Client: My target is a cyclophilin-like fold protein from Enterococcus, possibly a single domain of it: MIRLRINGTEFHVVLEKNSAVKKLQEILPDTFSMNDLHQNEKYYDLSQKLPTNAQRVGMIEAGDVMLYGNSTLVIFYHSFETSYSYTRIGRIKNEGNLADQLGNGALEVERIH

The starting minibinder is: NNLTPEEKAEAIAILRAMIAFLTHVSDIVAELAPDGDPEADKFHKEMRGISFMASQRIAELKQ

Predicted complex (target, then binder):
């Protein structure tokens, strides 16, 4: 599990068990900025490539945390159909409206140890 | 909303075809681009965004 603080709210990310997650936990900075993409996702381009196992997911759920390609960490905050492939990282286990909690625009994210 | 049920169904089919097409184009760019190419990375982000907007329109038409 990873704990994140965003806009004064703490979020708990329940992690998958895979090599991407293992490496991510080693390299993810204590603070980082995520950019917004089309009012759908927040993304952060990692400084290193991760091992991948990209698979079609069919449906994205709000709160899904994914790796796109080998170095783009994504937090989705809407549920929608997709034909894209991702490596699953985890899911946010918070109640409430994630779109409202994350807001518009870029985020400053703090990893809580 | 002025669309008949048949027109809505056709619009949804077209939007799904567009999503599939954008995904296929992204796969081709990934095969052809150099590793770590920032232009390809930007392209993939833009295509994912457009694909999401099409998905939102599908959801609206189903309401």
């Amino acid at each position: 599990m990873i704990r994140l603080r965003i806009n004064g709210t703490e979020f708990h990310v329940v992690l998958e068990k895979n090599s991407a997650v293992k490496k991510l936990q080693e390299i993810l900075p204590d603070t980082f900025s995520m950019n917004d993409l089309h009012q759908n996702e927040k993304y952060y381009d990692l400084s290193q490539k991760l091992p991948t196992n990209a698979q079609r997911v069919g449906m994205i759920e709000a709160g899904d945390v994914m790796l796109y390609g080998n170095s783009t960490l994504v937090i989705f905050y809407h549920s929608f159909e997709t034909s894209y492939s991702y490596t699953r990282i985890g899911r946010i286990k918070n109640e409430g409206n994630l779109a409202d909690q994350l807001g518009n625009g870029a985020l400053e994210v703090e990893r809580i140890h | 909303n002025n669309l008949t049920p048949e027109e809505k169904a056709e619009a949804i089919a077209i939007l799904r075809a567009m999503i599939a097409f954008l995904t296929h184009v992204s796969d081709i760019v990934a095969e052809l681009a150099p590793d770590g190419d920032p232009e390809a990375d930007k392209f993939h982000k833009e295509m994912r965004g457009i694909s999401f907007m099409a998905s939102q329109r599908i959801a609206e038409l189903k309401q």

Consultant: All structures and binding effects discussed here are computed, not measured.

Client: What does T23V+K45R do?

Consultant: Predicted binding is essentially unchanged, so the start remains the best design so far. Swapping a hydroxyl for a methyl in helix 1 and one positive side chain for another in helix 2 leaves the binder without a reliable placement on the target.

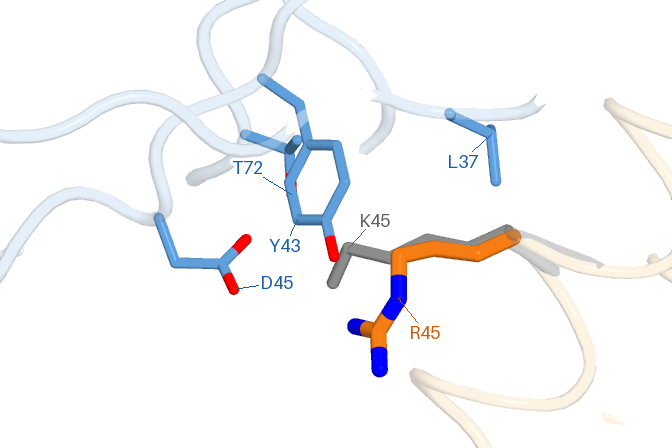
K45R near target L37, Y43, D45 and T72, with the old side chain gray, the new one orange and target residues blue. Only one of the repeated predictions is pictured each time, with dashes for its possible hydrogen bonds; the discussion ignores those that don't recur across predictions.

Client: And A20K+S26M+R48Y+G49K?

Consultant: That is a predicted loss, and the start stays. The edits span both helices, but neither design docks convincingly, so contacts cannot explain the difference.

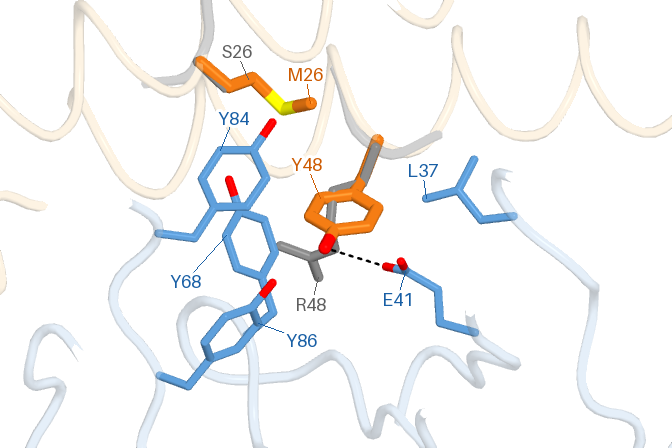
R48Y and S26M near target E41, Y68 and Y84, with the old binder laid onto the new pose.

Client: What about F52H?

Consultant: It is predicted to bind far better and becomes the best design so far. A well-defined complex appears, with H52 in helix 2 lying against target F76, F80, T82 and Y84 and hydrogen-bonding to T82. The smaller, more polar ring may fit this largely aromatic patch more easily than phenylalanine.

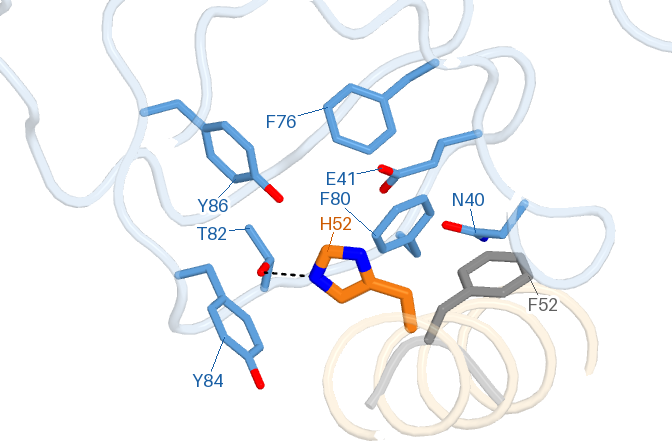
F52H among target F76, F80, T82 and Y84.

Client: How does A33L+H52Q compare?

Consultant: It is superior by the score, and both edits carry forward. Q52 gives up target F76 but keeps the other neighbors and the T82 bond, adding hydrogen bonds to N40 and Y86. Binder R48 also bonds to Y86. The flexible amide plausibly reaches more partners, though loop residue 33, which has no lasting target contact before or after, could contribute indirectly.

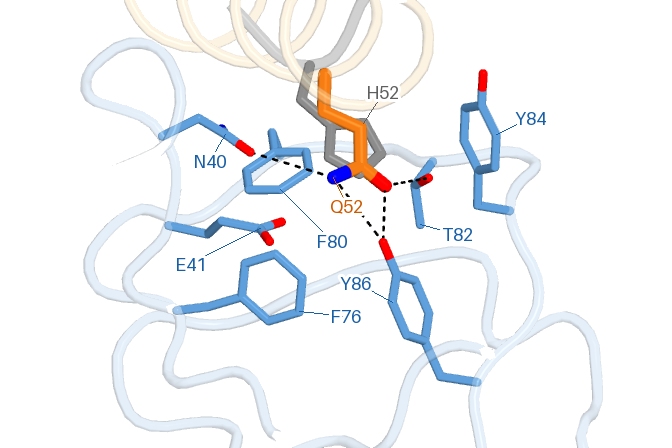
H52Q with target N40, F80, T82 and Y86.

Client: What happens with S26D+H44D?

Consultant: This is a predicted gain, and both are kept. Neither old residue engages the target consistently. Now D26 in helix 1 hydrogen-bonds to target Y84, and D44 in helix 2 bonds to and rests against Y68. Binder T23 and R48 gain contacts with Y84, while Q52 loses its backbone bond to N40 and binder Q56 leaves F80. Carboxylates are good partners for tyrosine hydroxyls, which may explain the pair's benefit.

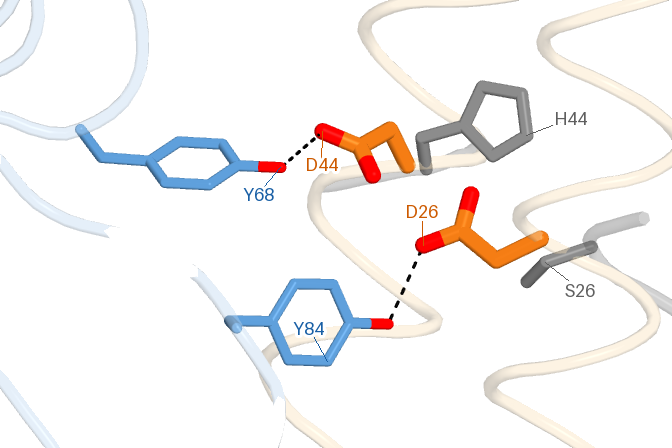
H44D and S26D beside target Y68 and Y84.

Client: And M53T?

Consultant: The variant is predicted to bind far worse and is dropped. M53 in helix 2 leans on target H38, whereas threonine hydrogen-bonds to N40 instead. That bond apparently cannot replace the long nonpolar side chain, and threonine's branching may also strain the helix.

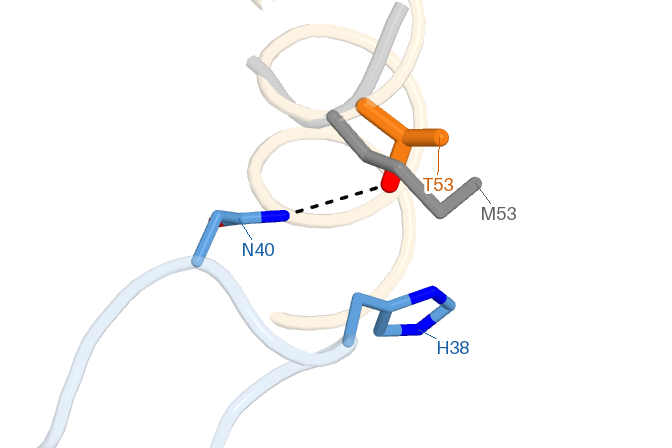
M53T near target H38 and N40.

Client: What comes of R48V+S51D?

Consultant: A large predicted loss, so neither is kept. R48 in helix 2 forms a salt bridge with target E41, lies against Y68 and Y84, and hydrogen-bonds to Y84 and Y86, while S51 only grazes Y84. The variant has no dependable docking. Valine lacks arginine's reach and charge, a likely cause, though the added aspartate may share the blame.

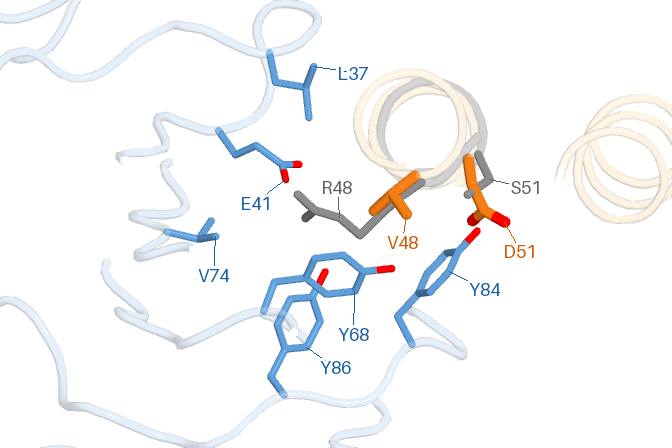
R48V and S51D near target E41, Y68, Y84 and Y86.

Client: How about E46Q+Q52L?

Consultant: It is inferior by the score and is set aside. In helix 2, position 46 loses its hydrogen bond to target H38, and L52 trades glutamine's hydrogen bonds for nonpolar contact with N40 and F80. The binder shifts: its R16 pairs with target E81, but its K45 leaves target D45, and R48 loses its bonds to Y84 and Y86. The lost polar contacts may outweigh the additions, but neither edit is isolated.

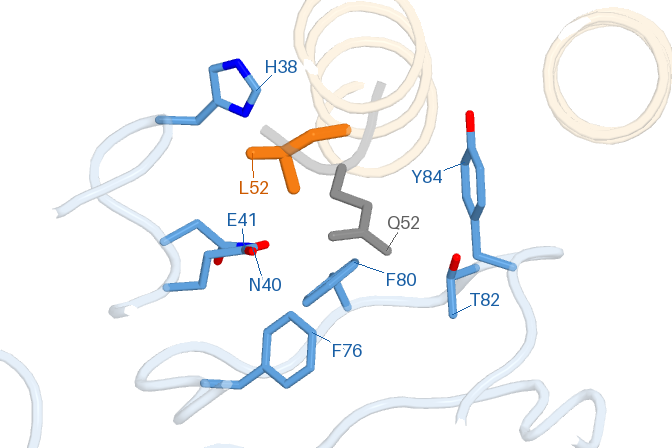
Q52L near target N40, F80 and T82.

Client: And I19M+A20E+A30F+Q52L?

Consultant: This one is predicted to bind better and becomes the best design so far. Three previously unengaged helix 1 positions now reach the target: M19 lies against E81 and T82, E20 forms a salt bridge with R56, and F30 brushes Y68. L52 again trades hydrogen bonds for contact with N40 and F80. As the binder shifts, its R16 pairs with E81 and T23 meets S83, while its K45–D45 and E46–H38 links to the target disappear. Leucine is evidently tolerated at 52, and the broader helix 1 contact may supply the gain.

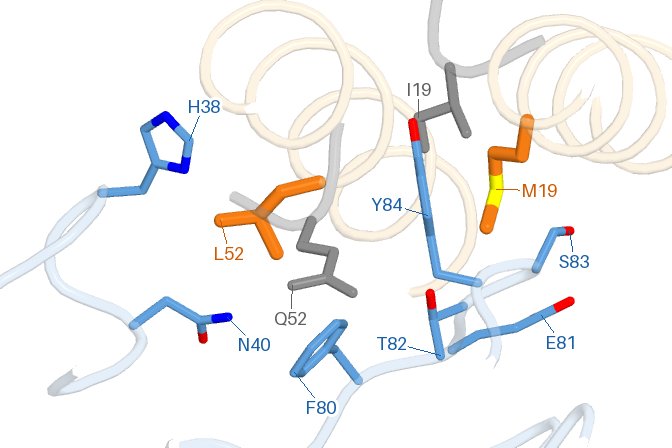
Q52L and I19M with target N40, F80, E81 and T82.

Client: What does D26A+L52K do?

Consultant: It is far inferior by the score and is discarded. Alanine loses both D26's hydrogen bond and its close contact with target Y84. K52 retains leucine's neighbors and adds a bond to N40, but puts a charge beside F80. Either edit could be costly.

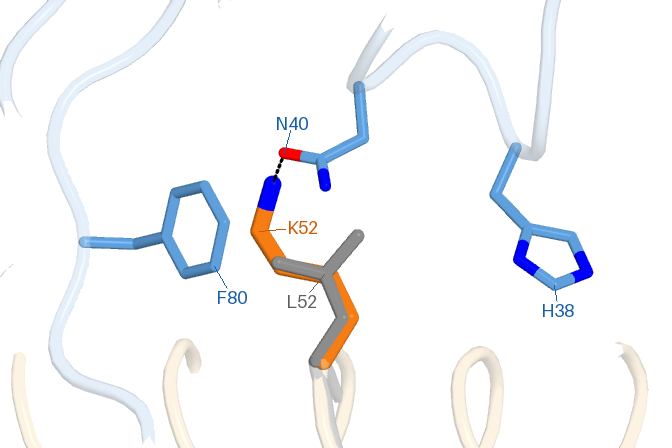
L52K beside target H38, N40 and F80.

Client: And M19A+D26N?

Consultant: Predicted binding is far worse, so the best design so far stands. The binder's placement becomes uncertain. Alanine is too short to cover target E81 and T82 as M19 does, and asparagine, though shaped like aspartate, may bond more weakly to Y84. Their separate effects are unknown.

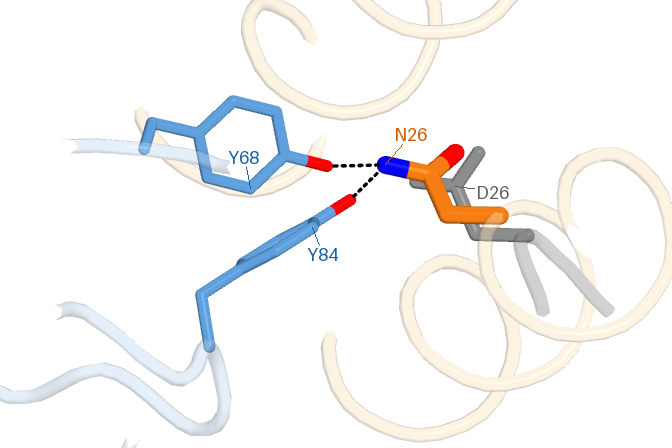
D26N near target Y68 and Y84.

Client: How does D26V+G49L fare?

Consultant: It gives a predicted loss and is not adopted. Valine cannot make the hydrogen bond to target Y84 and only skims that ring. L49 in helix 2 meets target H38 more fully than glycine does, but seemingly not enough to compensate.

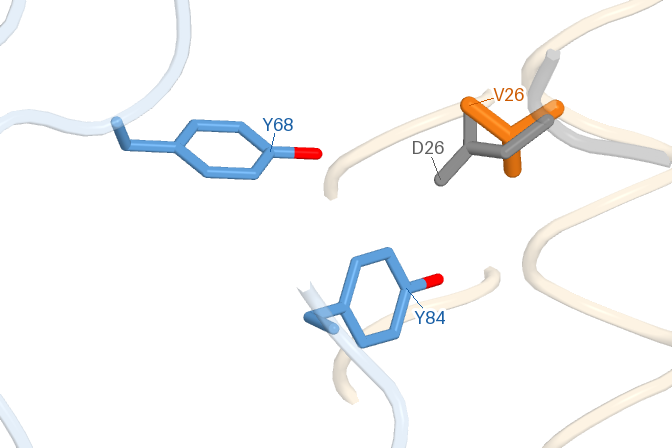
D26V near target Y68 and Y84.

Client: What about R16L+D26A+R48E+I58E?

Consultant: The result is a large predicted loss, and none is retained. No trustworthy complex emerges. The edits remove the side chains that pair with target E81 and E41 and bond to Y84. They also put glutamates at 48, near E41, and at 58, where isoleucine lightly contacts E81, so charge repulsion may add to the damage.

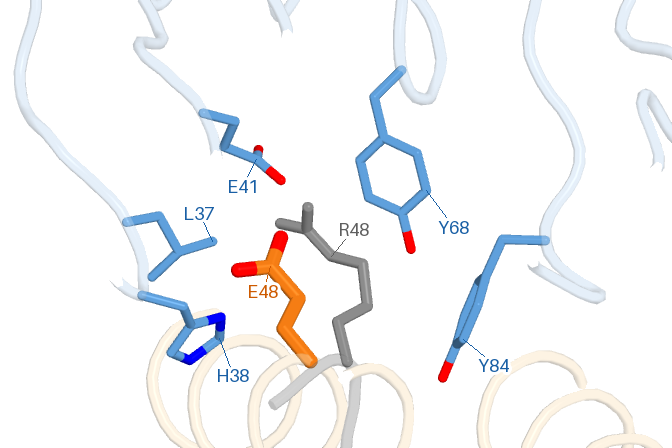
R48E near target E41, Y68 and Y84, with the variant laid onto the earlier design's pose.

Client: And E20S+D44V+R48Q+I58V?

Consultant: By the score it is far inferior, so it is dropped. V44 still touches target Y68, and Q48 touches Y68 and Y84, but the hydrogen bond from 44 and the salt bridge to E41 are gone. S20 loses the bridge to target R56, and binder D26 switches its bond from Y84 to Y68. Position 58 stays marginal. This suggests that touching the tyrosines is insufficient without the polar pairings.

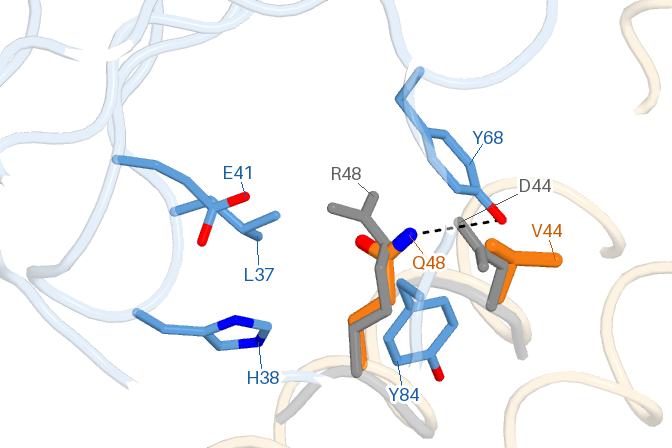
R48Q and D44V with target E41, Y68 and Y84.

Client: What happens with R16K+D26M+R48W+K62N?

Consultant: It is predicted to bind far worse and is not kept. W48 spreads over target L37, Y68, T72, V74, Y84 and Y86, bonding to Y86, but forfeits the E41 salt bridge. The binder shifts, and positions 16, 19, 20 and 26 lose their target contacts, as does the peripheral 62. One well-surrounded ring apparently cannot offset losing so much of helix 1's hold.

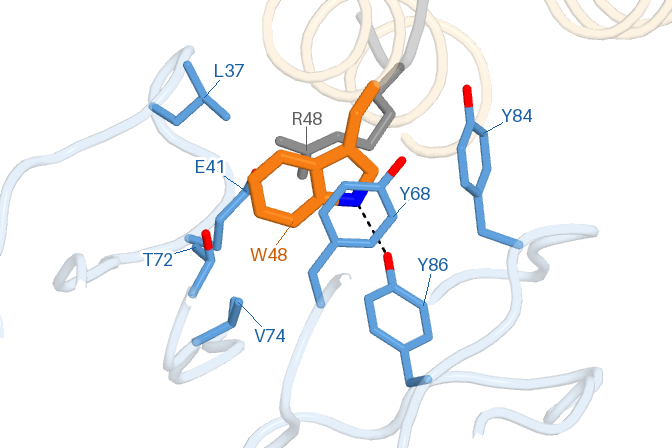
R48W among target L37, Y68, V74, Y84 and Y86.

Client: And M47K+S51L?

Consultant: That is a large predicted loss, leaving the best design so far unchanged. Both original helix 2 residues sit at the fringe of target Y84, and the variant cannot be placed with confidence. Such light contacts do not explain the drop, though added charge or bulk might disturb this region.

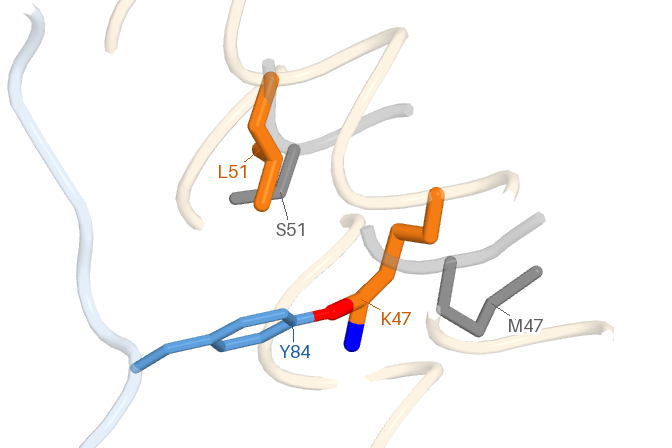
M47K and S51L near target Y84.

Client: Which design is best overall?

Consultant: The one carrying I19M+A20E+S26D+A30F+A33L+H44D+F52L, predicted to bind far better than the start: NNLTPEEKAEAIAILRAMMEFLTHVDDIVFELLPDGDPEADKFDKEMRGISLMASQRIAELKQ

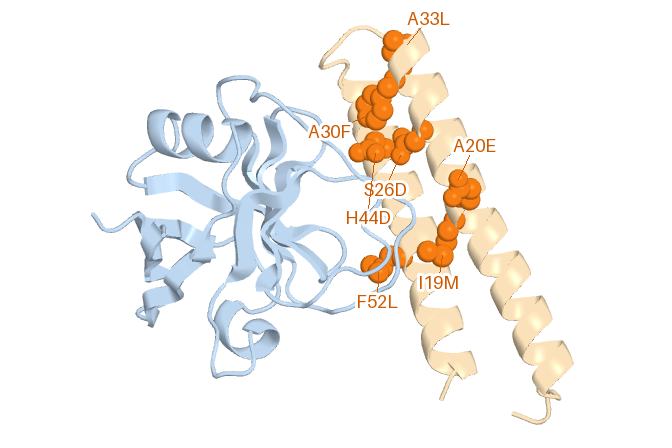
The whole final complex, with the target pale blue, the binder pale orange and side chains that differ from the start as orange spheres.

Client: What does this target want from a binder?

Consultant: The predictions favor polar partners for target Y68 and Y84: aspartates at binder 44 and 26, with R48 touching both rings and pairing with target E41. They favor complementary charges elsewhere too, with binder R16, E20 and D35 facing target E81, R56 and K49. Binder M19, T23 and S55 cover the target's E81–Y84 loop, while K45 lies against target L37 and Y43. Beside target F80, position 52 accepts histidine, glutamine or leucine.

The predictions disfavor phenylalanine at 52 and threonine at 53, the two effects isolated by single edits. With less certainty, since other edits accompany them, they argue against replacing D26 or R48, shortening M19, putting lysine at 52, or adding charge or bulk at 47 and 51.